# Interface changes in an antibody Fv modeled against a DUF5678 protein

The target is a DUF5678 domain-containing protein from the Bacteroidota/Chlorobiota group, and the sequence used may be one domain of it. The binding site spans two helical stretches and their adjoining loops.

Target sequence: MTTYKERKENQYNYVLVKDDIVIATFGNLRKITEFIKDENFPSYWTLVRKKEYPILASEWKIFKVKHY

Starting Fv: VH: QVQLQESGPGLVAPSQSLSITCTVSGFSLTRHTVNWVRQPPGKGLEWLGMIDYDGGTYYNSALKSRLSISKDNSKSQVFLKMNSLHTDDTARYYCARGNNRGMKYWGQGTTVTVSS VL: DIVLTQSPASLSASVGETVTITCRASGNIYKFLAWYQQKQGKSPQLLVYYADKLVDGVPSRFSGSGSGTQYSLKINSLQPDDFGSYYCQHEDYSQVTFGGGTKLEIK

The predicted pose of the binder on its target:
């Protein structure tokens, strides 16, 4: 049985990158779509449909990383 | 300026296939999702499907067996094909660009009449 | 699949009145709801996204609200330019759905 601590350590964060600079981290993709004001950025559901990381969206990259 | 323009056949016979082209300008199809929406005369809006920037396609579940969406990124064109037409498919057909705020940019639409 | 039920189907109101149009979802849509205006003979125009966020350039007399399954578009102080049809719209992983529409006629 996975302990509370082990489940918390296996959580994922989303890392937003522009021009090889880490801009911010987020607990979910919806927060990224709320953060970016650019109307050219994909919708939340467009991002959710992506199966492989990193997601390349406009001049942005989104990485999905484990939290240890 | 972001623009979308639909071009279709106008009049089509029942049981035949419909082909409509959406020509876009002011943005790249490699960065944006395009939706297809139709509106029968005097009726509401009905979503048909979309193609994501990476080529993934999604369709209205009620129409999926008759629909195909594709694109040519280099020509800035998105294509809608609908098979086995019925008179109920008479409508104005739109393409629209989606983003994180909804469908902000729409074409003027093109009218397709399905009649003998 | 989510079904959106708009009410009323049609509505007449005078210039200067305040009206409210509702959109009821068949299940929780988590504020993934947009509102569109369509004037006769024109393409739809996006007014509101994510239930309550106003698109830039849309007059502030328009406002959206709601959560869960119940959503509303409110138009304060109606102007002659506001007549037309209004549609709510939901998007999820694989489907986009429009409500049946509300026709707003100015008396």
């Amino acid at each position: 049985m996975t302990t509370y601590k082990e489940r918390k350590e296996n959580q994922y964060n989303y890392v937003l990158v522009k021009d090889d600079i880490v801009i911010a981290t987020f607990g979910n993709l919806r927060k990224i779509t709320e953060f970016i004001k650019d109307e050219n950025f994909p919708s939340y559901w467009t991002l959710v449909r992506k199966k492989e990381y990193p997601i390349l969206a406009s001049e942005w990259k989104i990485f999905k990383v484990k939290h240890y | 300026q972001v623009q979308l323009q639909e071009s279709g056949p106008g009049l089509v016979a029942p049981s035949q296939s419909l082909s409509i082209t959406c020509t876009v300008s002011g943005f790249s199809l490699t960065r944006h999702t395009v939706n297809w929406v139709r509106q029968p005369p005097g009726k509401g809006l009905e979503w048909l499907g979309m193609i994501d920037y990476d080529g993934g396609t999604y369709y209205n579940s009620a129409l999926k067996s008759r629909l195909s969406i594709s694109k040519d990124n280099s020509k800035s064109q998105v294509f809608l094909k609908m098979n086995s037409l019925h008179t109920d498919d008479t409508a104005r057909y739109y393409c629209a660009r989606g983003n994180n705020r909804g469908m902000k940019y729409w074409g003027q639409g093109t009218t397709v009449t399905v009649s003998s | 699949d989510i079904v959106l039920t708009q009410s009323p189907a049609s509505l007449s109101a005078s210039v200067g009145e305040t009206v409210t149009i509702t959109c009821r979802a068949s299940g929780n849509i988590y504020k993934f709801l947009a509102w569109y205006q369509q004037k006769q003979g024109k393409s739809p125009q996006l007014l509101v996204y994510y239930a309550d966020k106003l698109v830039d350039g849309v007059p502030s007399r328009f406002s959206g609200s709601g959560s869960g399954t119940q959503y509303s578009l409110k138009i304060n102080s109606l102007q002659p330019d506001d007549f037309g049809s209004y549609y709510c719209q939901h998007e999820d992983y694989s489907q986009v759905t429009f409500g049946g529409g509300t026709k707003l006629e100015i008396k």

All structures here are computed, so every effect on binding is a prediction rather than a measurement. Numbering is sequential along each chain. Residues marked VH or VL belong to the antibody, and unmarked residues belong to the target.

In the starting model, CDR-H3 lies along the target loop around Glu39, Asn40 and Phe41. CDR-H2 meets Arg49 and Lys50, while VL covers Trp45 and reaches Arg30 and Arg49. This design serves as the initial lead.

## VH T33A

Predicted affinity for VH T33A declines from the current lead. VH Thr33, in CDR-H1, only grazes Thr46, and alanine makes no stable target contact. Packing between VH Met50 and Arg49 also disappears, suggesting that the threonine helps position nearby side chains.

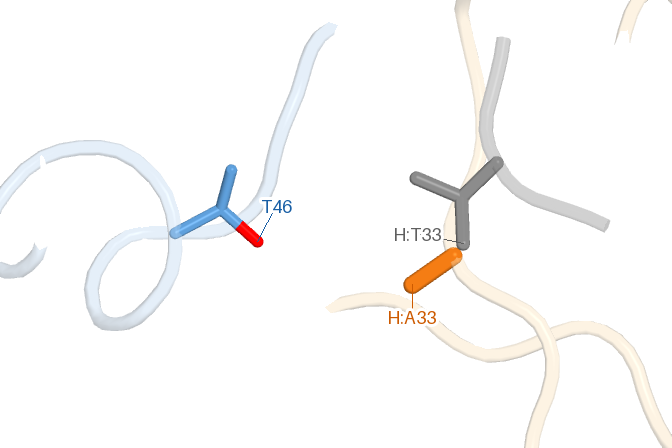
VH T33A beside target Thr46, with the old side chain in gray, the new one in orange and the target in blue. Here and below, any dashes link polar atoms that lie close in one sampled model; the discussion ignores those that don't recur across predictions.

## VL F32M

The modeled affinity conferred by VL F32M trails that of the current lead. VL Phe32, in CDR-L1, packs against Tyr44 and Trp45, whereas the mutant yields no reliable pose. A flexible methionine may be a poor substitute for a flat ring against these aromatic residues.

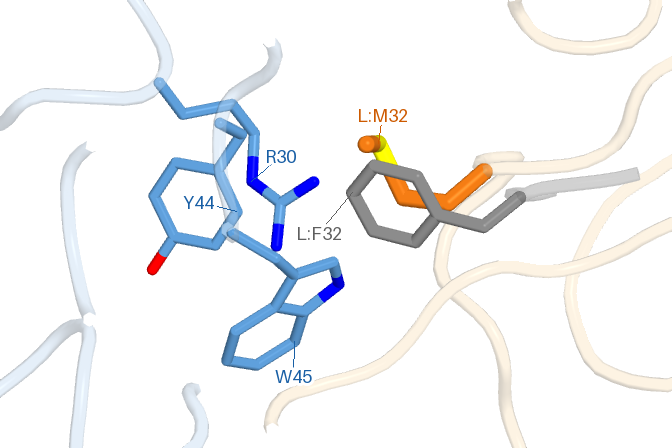
VL F32M with target Arg30, Tyr44 and Trp45.

## VL Y50R

For the VL Y50R mutant, predicted binding strength holds roughly steady. VL Tyr50, in CDR-L2, packs against Arg30 and hydrogen-bonds to it. Arginine instead forms a salt bridge with Glu34 on the same helix, apparently an even trade.

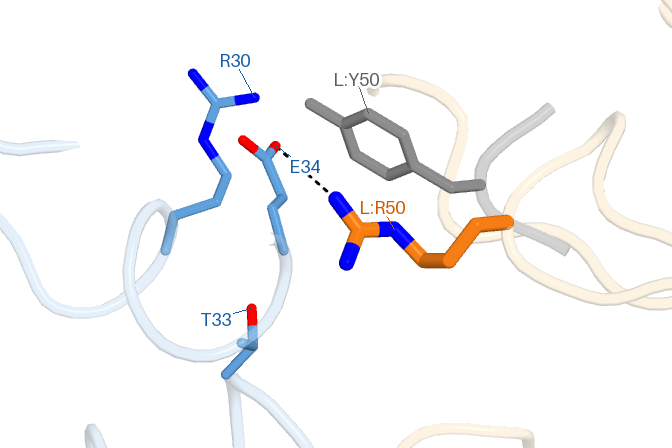
VL Y50R with target Arg30, Thr33 and Glu34.

## VH D54L with VL E91Q, D92E and Y93R

The mutant combining VH D54L with VL E91Q, D92E and Y93R is expected to bind far less strongly than the current lead. In the lead, VH Asp54 pairs with Lys50 and VL Glu91 with Arg49. All three VL residues, in CDR-L3, pack against Trp45, and VL Tyr93 also meets Val48 and Arg49.

The mutant has no dependable pose. Removing acids and adding an arginine plausibly clashes with this basic patch, but the individual effects cannot be separated.

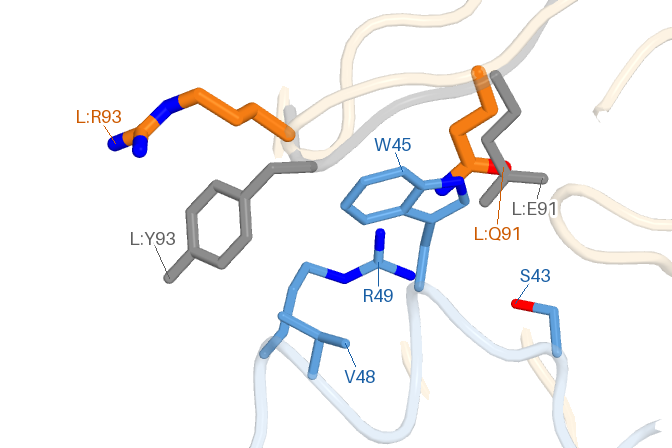
VL Y93R and E91Q, laid onto the earlier design's pose, with target Ser43, Trp45, Val48 and Arg49.

## VH N100L

Predicted affinity for VH N100L shows no real departure from the current lead. Leucine replaces this CDR-H3 residue's hydrogen bond to the Thr33 backbone with packing against Thr33 and Phe41, and VH Arg101 gains a salt bridge with Glu39. The backbone-to-backbone hydrogen bond with Phe41 persists, which may explain the tolerance for a different side chain.

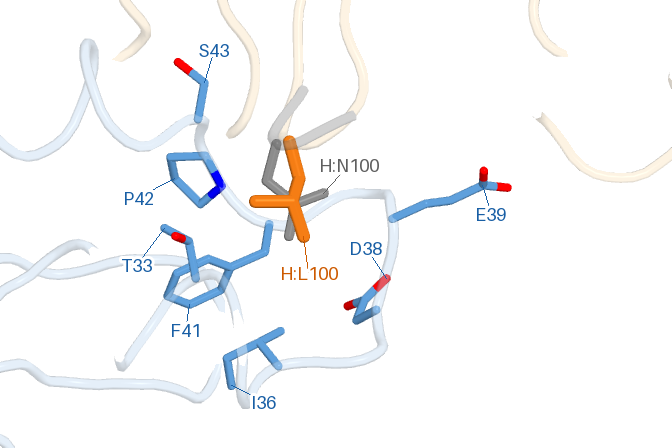
VH N100L with target Thr33, Phe41 and neighboring loop residues.

## VL F32D

The computed affinity conferred by VL F32D about equals that of the current lead. Aspartate gives up the ring's packing on Tyr44 and Trp45, but forms a salt bridge with Arg30 and a hydrogen bond to Trp45. VH Asn100 also gains packing on Phe41. Polar contacts that methionine cannot offer seem to compensate for the missing ring.

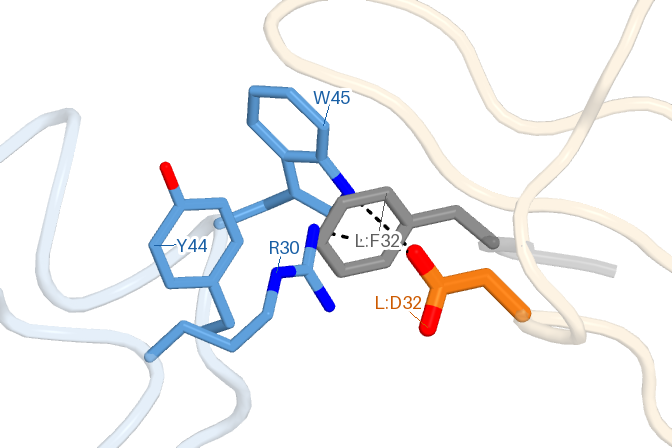
VL F32D with target Arg30, Tyr44 and Trp45.

## VH Y58T, N99I and Y105M with VL Y93F

For the mutant carrying VH Y58T, N99I and Y105M with VL Y93F, predicted binding strength falls sharply. In the lead, VH Tyr58 and VL Tyr93 pack against Arg49, VH Asn99 hydrogen-bonds to the Glu39 backbone, and VH Tyr105 also bonds to Glu39. The mutant cannot be placed with confidence. Disturbing both regions at once may be too costly, though no single change can be blamed.

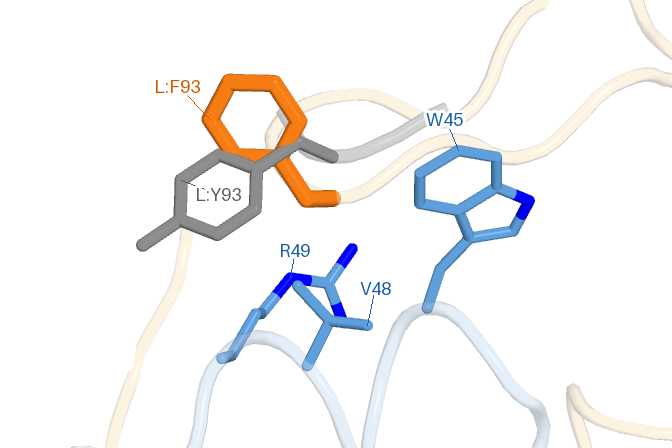
VL Y93F with target Trp45, Val48 and Arg49.

## VH H32D and D54E with VL F32V and E91L

The mutant with VH H32D and D54E plus VL F32V and E91L is predicted to bind much less strongly than the current lead. The original residues contact Asn40, Lys50, the Tyr44–Trp45 pair, and Trp45 and Arg49, respectively. No trustworthy pose emerges. Shrinking VL Phe32 and removing the charge of VL Glu91 are both plausible causes, but this combination isolates neither.

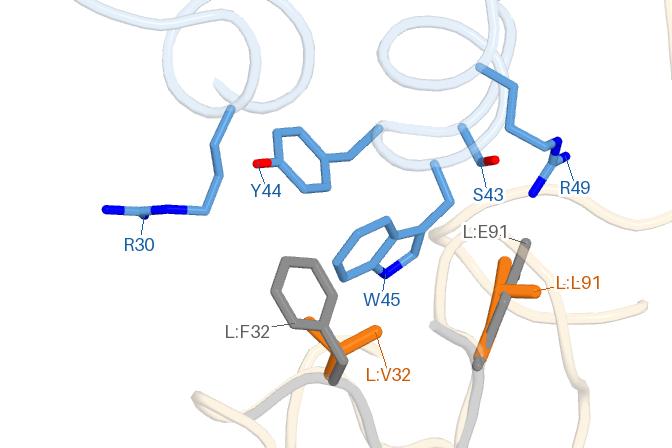
VL F32V and E91L, laid onto the earlier design's pose, with target Arg30, Ser43, Tyr44, Trp45 and Arg49.

## VH R31I, Y58D and Y105L with VL D92S

Predicted affinity for VH R31I, Y58D and Y105L with VL D92S drops steeply from the current lead. In the lead, VH Arg31 bonds to Ser58 and Glu59, VH Tyr58 packs on Arg49, VH Tyr105 bonds to Glu39, and VL Asp92 rests against Trp45. The mutant's pose is uncertain. This is the second unfavorable combination to replace both tyrosines, which hints at their value without establishing it.

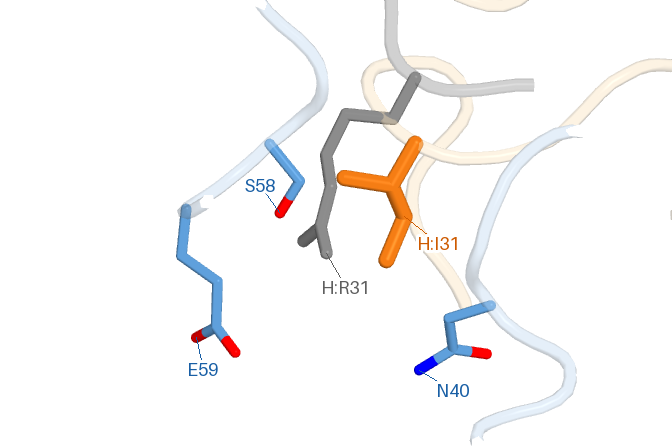
VH R31I with target Asn40, Ser58 and Glu59.

## VL Y30D

The modeled affinity conferred by VL Y30D exceeds that of the current lead. VL Tyr30, in CDR-L1, has no persistent target contact, and aspartate only brushes Arg30. So light a contact does not explain the gain, although a negative charge near the arginine may help at a distance. This mutant becomes the current lead.

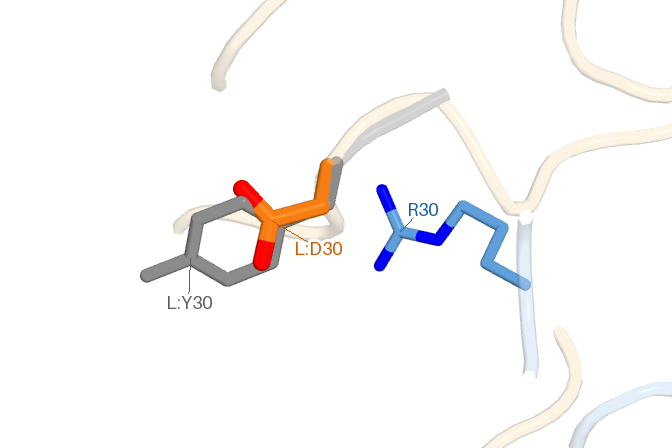
VL Y30D beside target Arg30.

## VH R101K

For the VH R101K mutant, computed binding strength is essentially unchanged. VH Arg101, in CDR-H3, hydrogen-bonds to the Lys37 backbone, while lysine makes only glancing contact there. That bond appears to contribute little, at least when the positive charge remains. The lead keeps arginine.

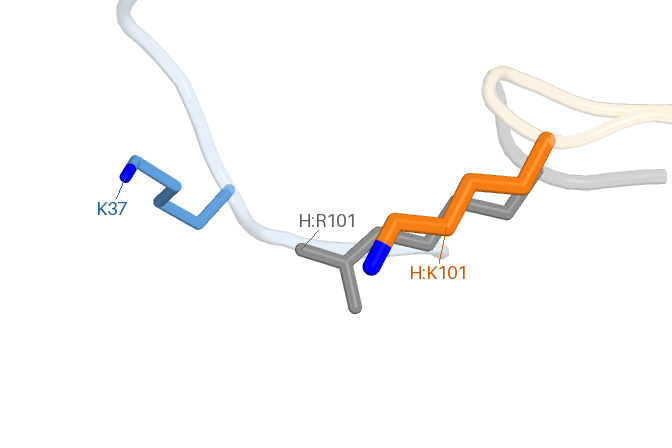
VH R101K beside target Lys37.

## VL Y93H

The VL Y93H mutant is expected to bind about as strongly as the current lead. Histidine still packs against Trp45, but loses the tyrosine's packing on Val48 and Arg49 and its backbone hydrogen bond to Arg49. The bond from VH Tyr105 to Glu39 is also lost. A ring against Trp45 may be the main requirement here. The change is not adopted.

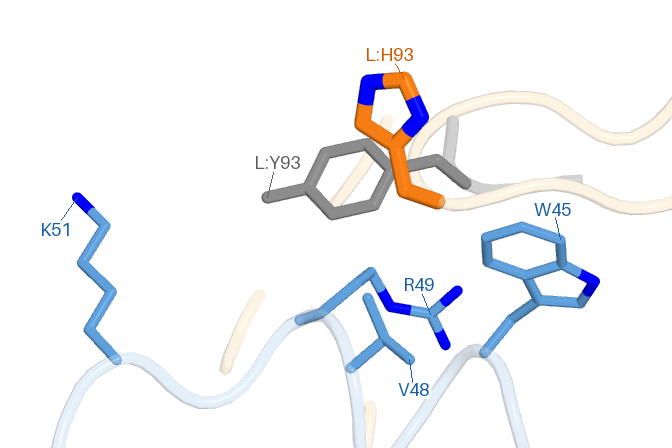
VL Y93H with target Trp45, Val48, Arg49 and Lys51.

## VL E91Q

Predicted affinity for VL E91Q declines sharply from the current lead. VL Glu91 forms a salt bridge with Arg49, packs against Trp45 and hydrogen-bonds to it through its own backbone. Glutamine is nearly the same shape but neutral, and the mutant has no reliable pose. This points to the negative charge as important, and the change could by itself account for the earlier loss in the combination containing it.

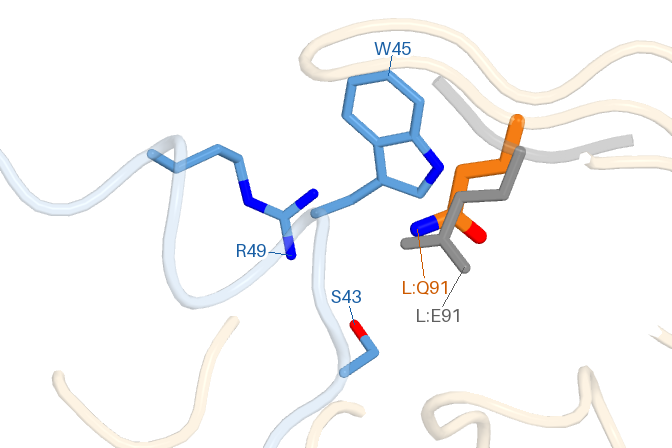
VL E91Q with target Ser43, Trp45 and Arg49.

## VH D52E

The computed affinity conferred by VH D52E surpasses that of the current lead. In that lead, VH Asp52 in CDR-H2 forms salt bridges with Arg49 and Lys50. Glutamate keeps these, hydrogen-bonds to Thr46, and packs against Thr46 and Arg49. VH Arg31 also gains packing on Ser58. The extra methylene probably extends the acid's reach without sacrificing its charge pairing. The change is carried forward.

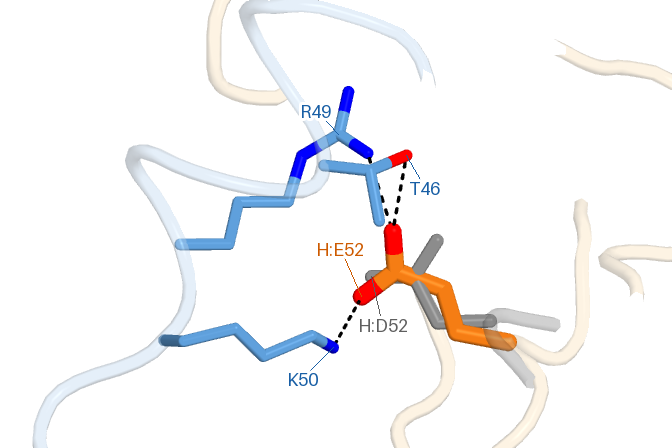
VH D52E with target Thr46, Arg49 and Lys50.

## VH T33A, G98A, N99A and N100A

For the mutant with VH T33A, G98A, N99A and N100A, predicted binding strength grows. VH Ala33 grazes Thr46 as threonine did, and VH Ala98 lightly touches Ser43, where glycine had no stable contact. VH Ala99 exchanges the asparagine's hydrogen bond and packing at Glu39 for faint contacts along the loop. VH Ala100 keeps the backbone bond with Phe41 and adds packing against it.

Elsewhere, VH His32 now bonds to the Asn40 backbone, VH Lys104 packs on Glu39, and VL Tyr50 bonds to Thr33. Contacts from VH Arg31 to Ser58, VH Glu52 to Lys50 and VH Tyr53 to Leu56 weaken or disappear.

Small side chains may let CDR-H3 settle against the target loop, but no change can be credited individually, and VH T33A was unfavorable alone in the starting design. All four enter the current lead.

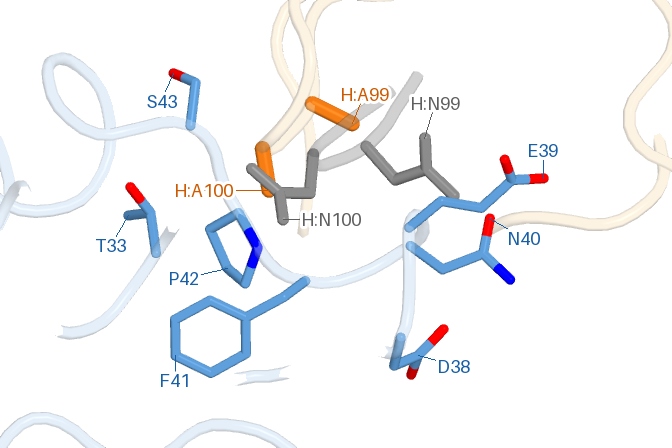
VH N100A and N99A with target Thr33 and the loop from Asp38 to Ser43.

## VH R31N and H32F with VL E91D and Q95H

The mutant combining VH R31N and H32F with VL E91D and Q95H is predicted to bind more strongly than the current lead. VH Phe32 replaces the histidine's bond to the Asn40 backbone with packing across Asn40, Phe41 and Pro42. VH Asn31, like the arginine before it, only skims the target, and VL position 95 makes no steady contact with either side chain.

VL Asp91 keeps the backbone bond to Trp45 and adds a side-chain hydrogen bond, but loses the packing there and the salt bridge with Arg49. VH Met50 also loses its packing on Arg49. The salt bridge is thus dispensable in this setting, although the charge may still matter. The new aromatic packing could contribute to the gain, but is not isolated. All four changes are retained.

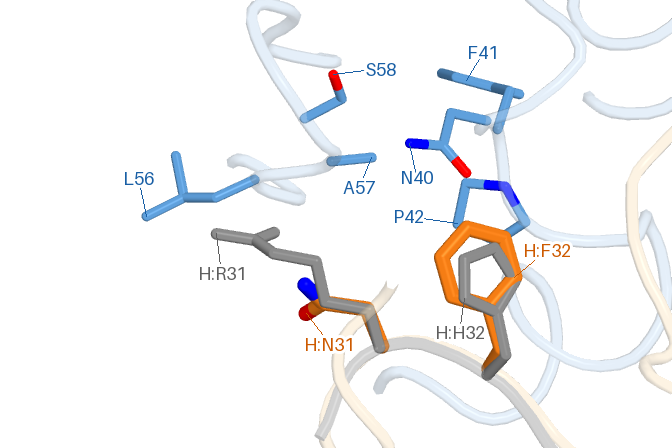
VH H32F and R31N with target Asn40, Phe41, Pro42, Leu56, Ala57 and Ser58.

## What the predictions favor

This last mutant is the best design overall, with a confidently modeled interface and predicted binding far stronger than at the start.

Final Fv: VH: QVQLQESGPGLVAPSQSLSITCTVSGFSLTNFAVNWVRQPPGKGLEWLGMIEYDGGTYYNSALKSRLSISKDNSKSQVFLKMNSLHTDDTARYYCARAAARGMKYWGQGTTVTVSS VL: DIVLTQSPASLSASVGETVTITCRASGNIDKFLAWYQQKQGKSPQLLVYYADKLVDGVPSRFSGSGSGTQYSLKINSLQPDDFGSYYCQHDDYSHVTFGGGTKLEIK

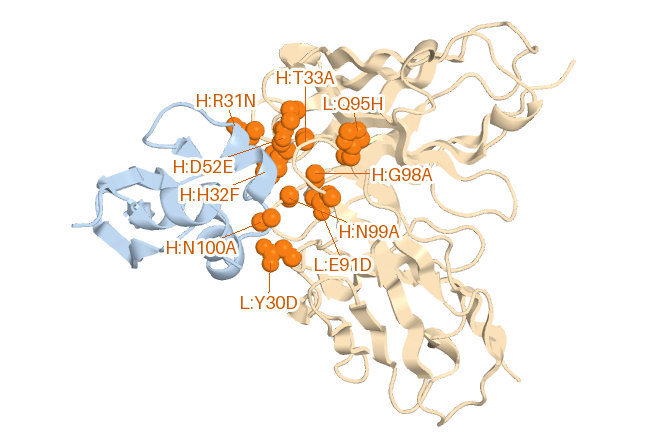
The final complex, with the target in pale blue, the Fv in pale orange and side chains that differ from the start as orange spheres.

The predictions favor acids facing the target's basic residues. The single changes that help are glutamate at VH 52, against Thr46 and Arg49, and aspartate at VL 30, near Arg30. VL 91, beside Trp45 and Arg49, appears to need an acid as well.

Aromatic residues supply much of the packing: VL Phe32 and Tyr93 at Trp45, VH Tyr53 at Thr46 and Lys50, and VH Tyr58 at Arg49. Along the Glu39–Pro42 loop, the favored design has VH Phe32 and alanines at VH 98 to 100, supported only in combination. VH 100 holds Phe41 through its backbone, while VH Arg97, Lys104 and Tyr105 provide polar partners for Glu39 and Asn40.

VL Y50R, F32D and Y93H and VH N100L and R101K are tolerated without clear benefit. The models argue against neutralizing VL 91, placing methionine at VL 32, making VH T33A alone in the starting design, or stripping several aromatic and charged contacts at once.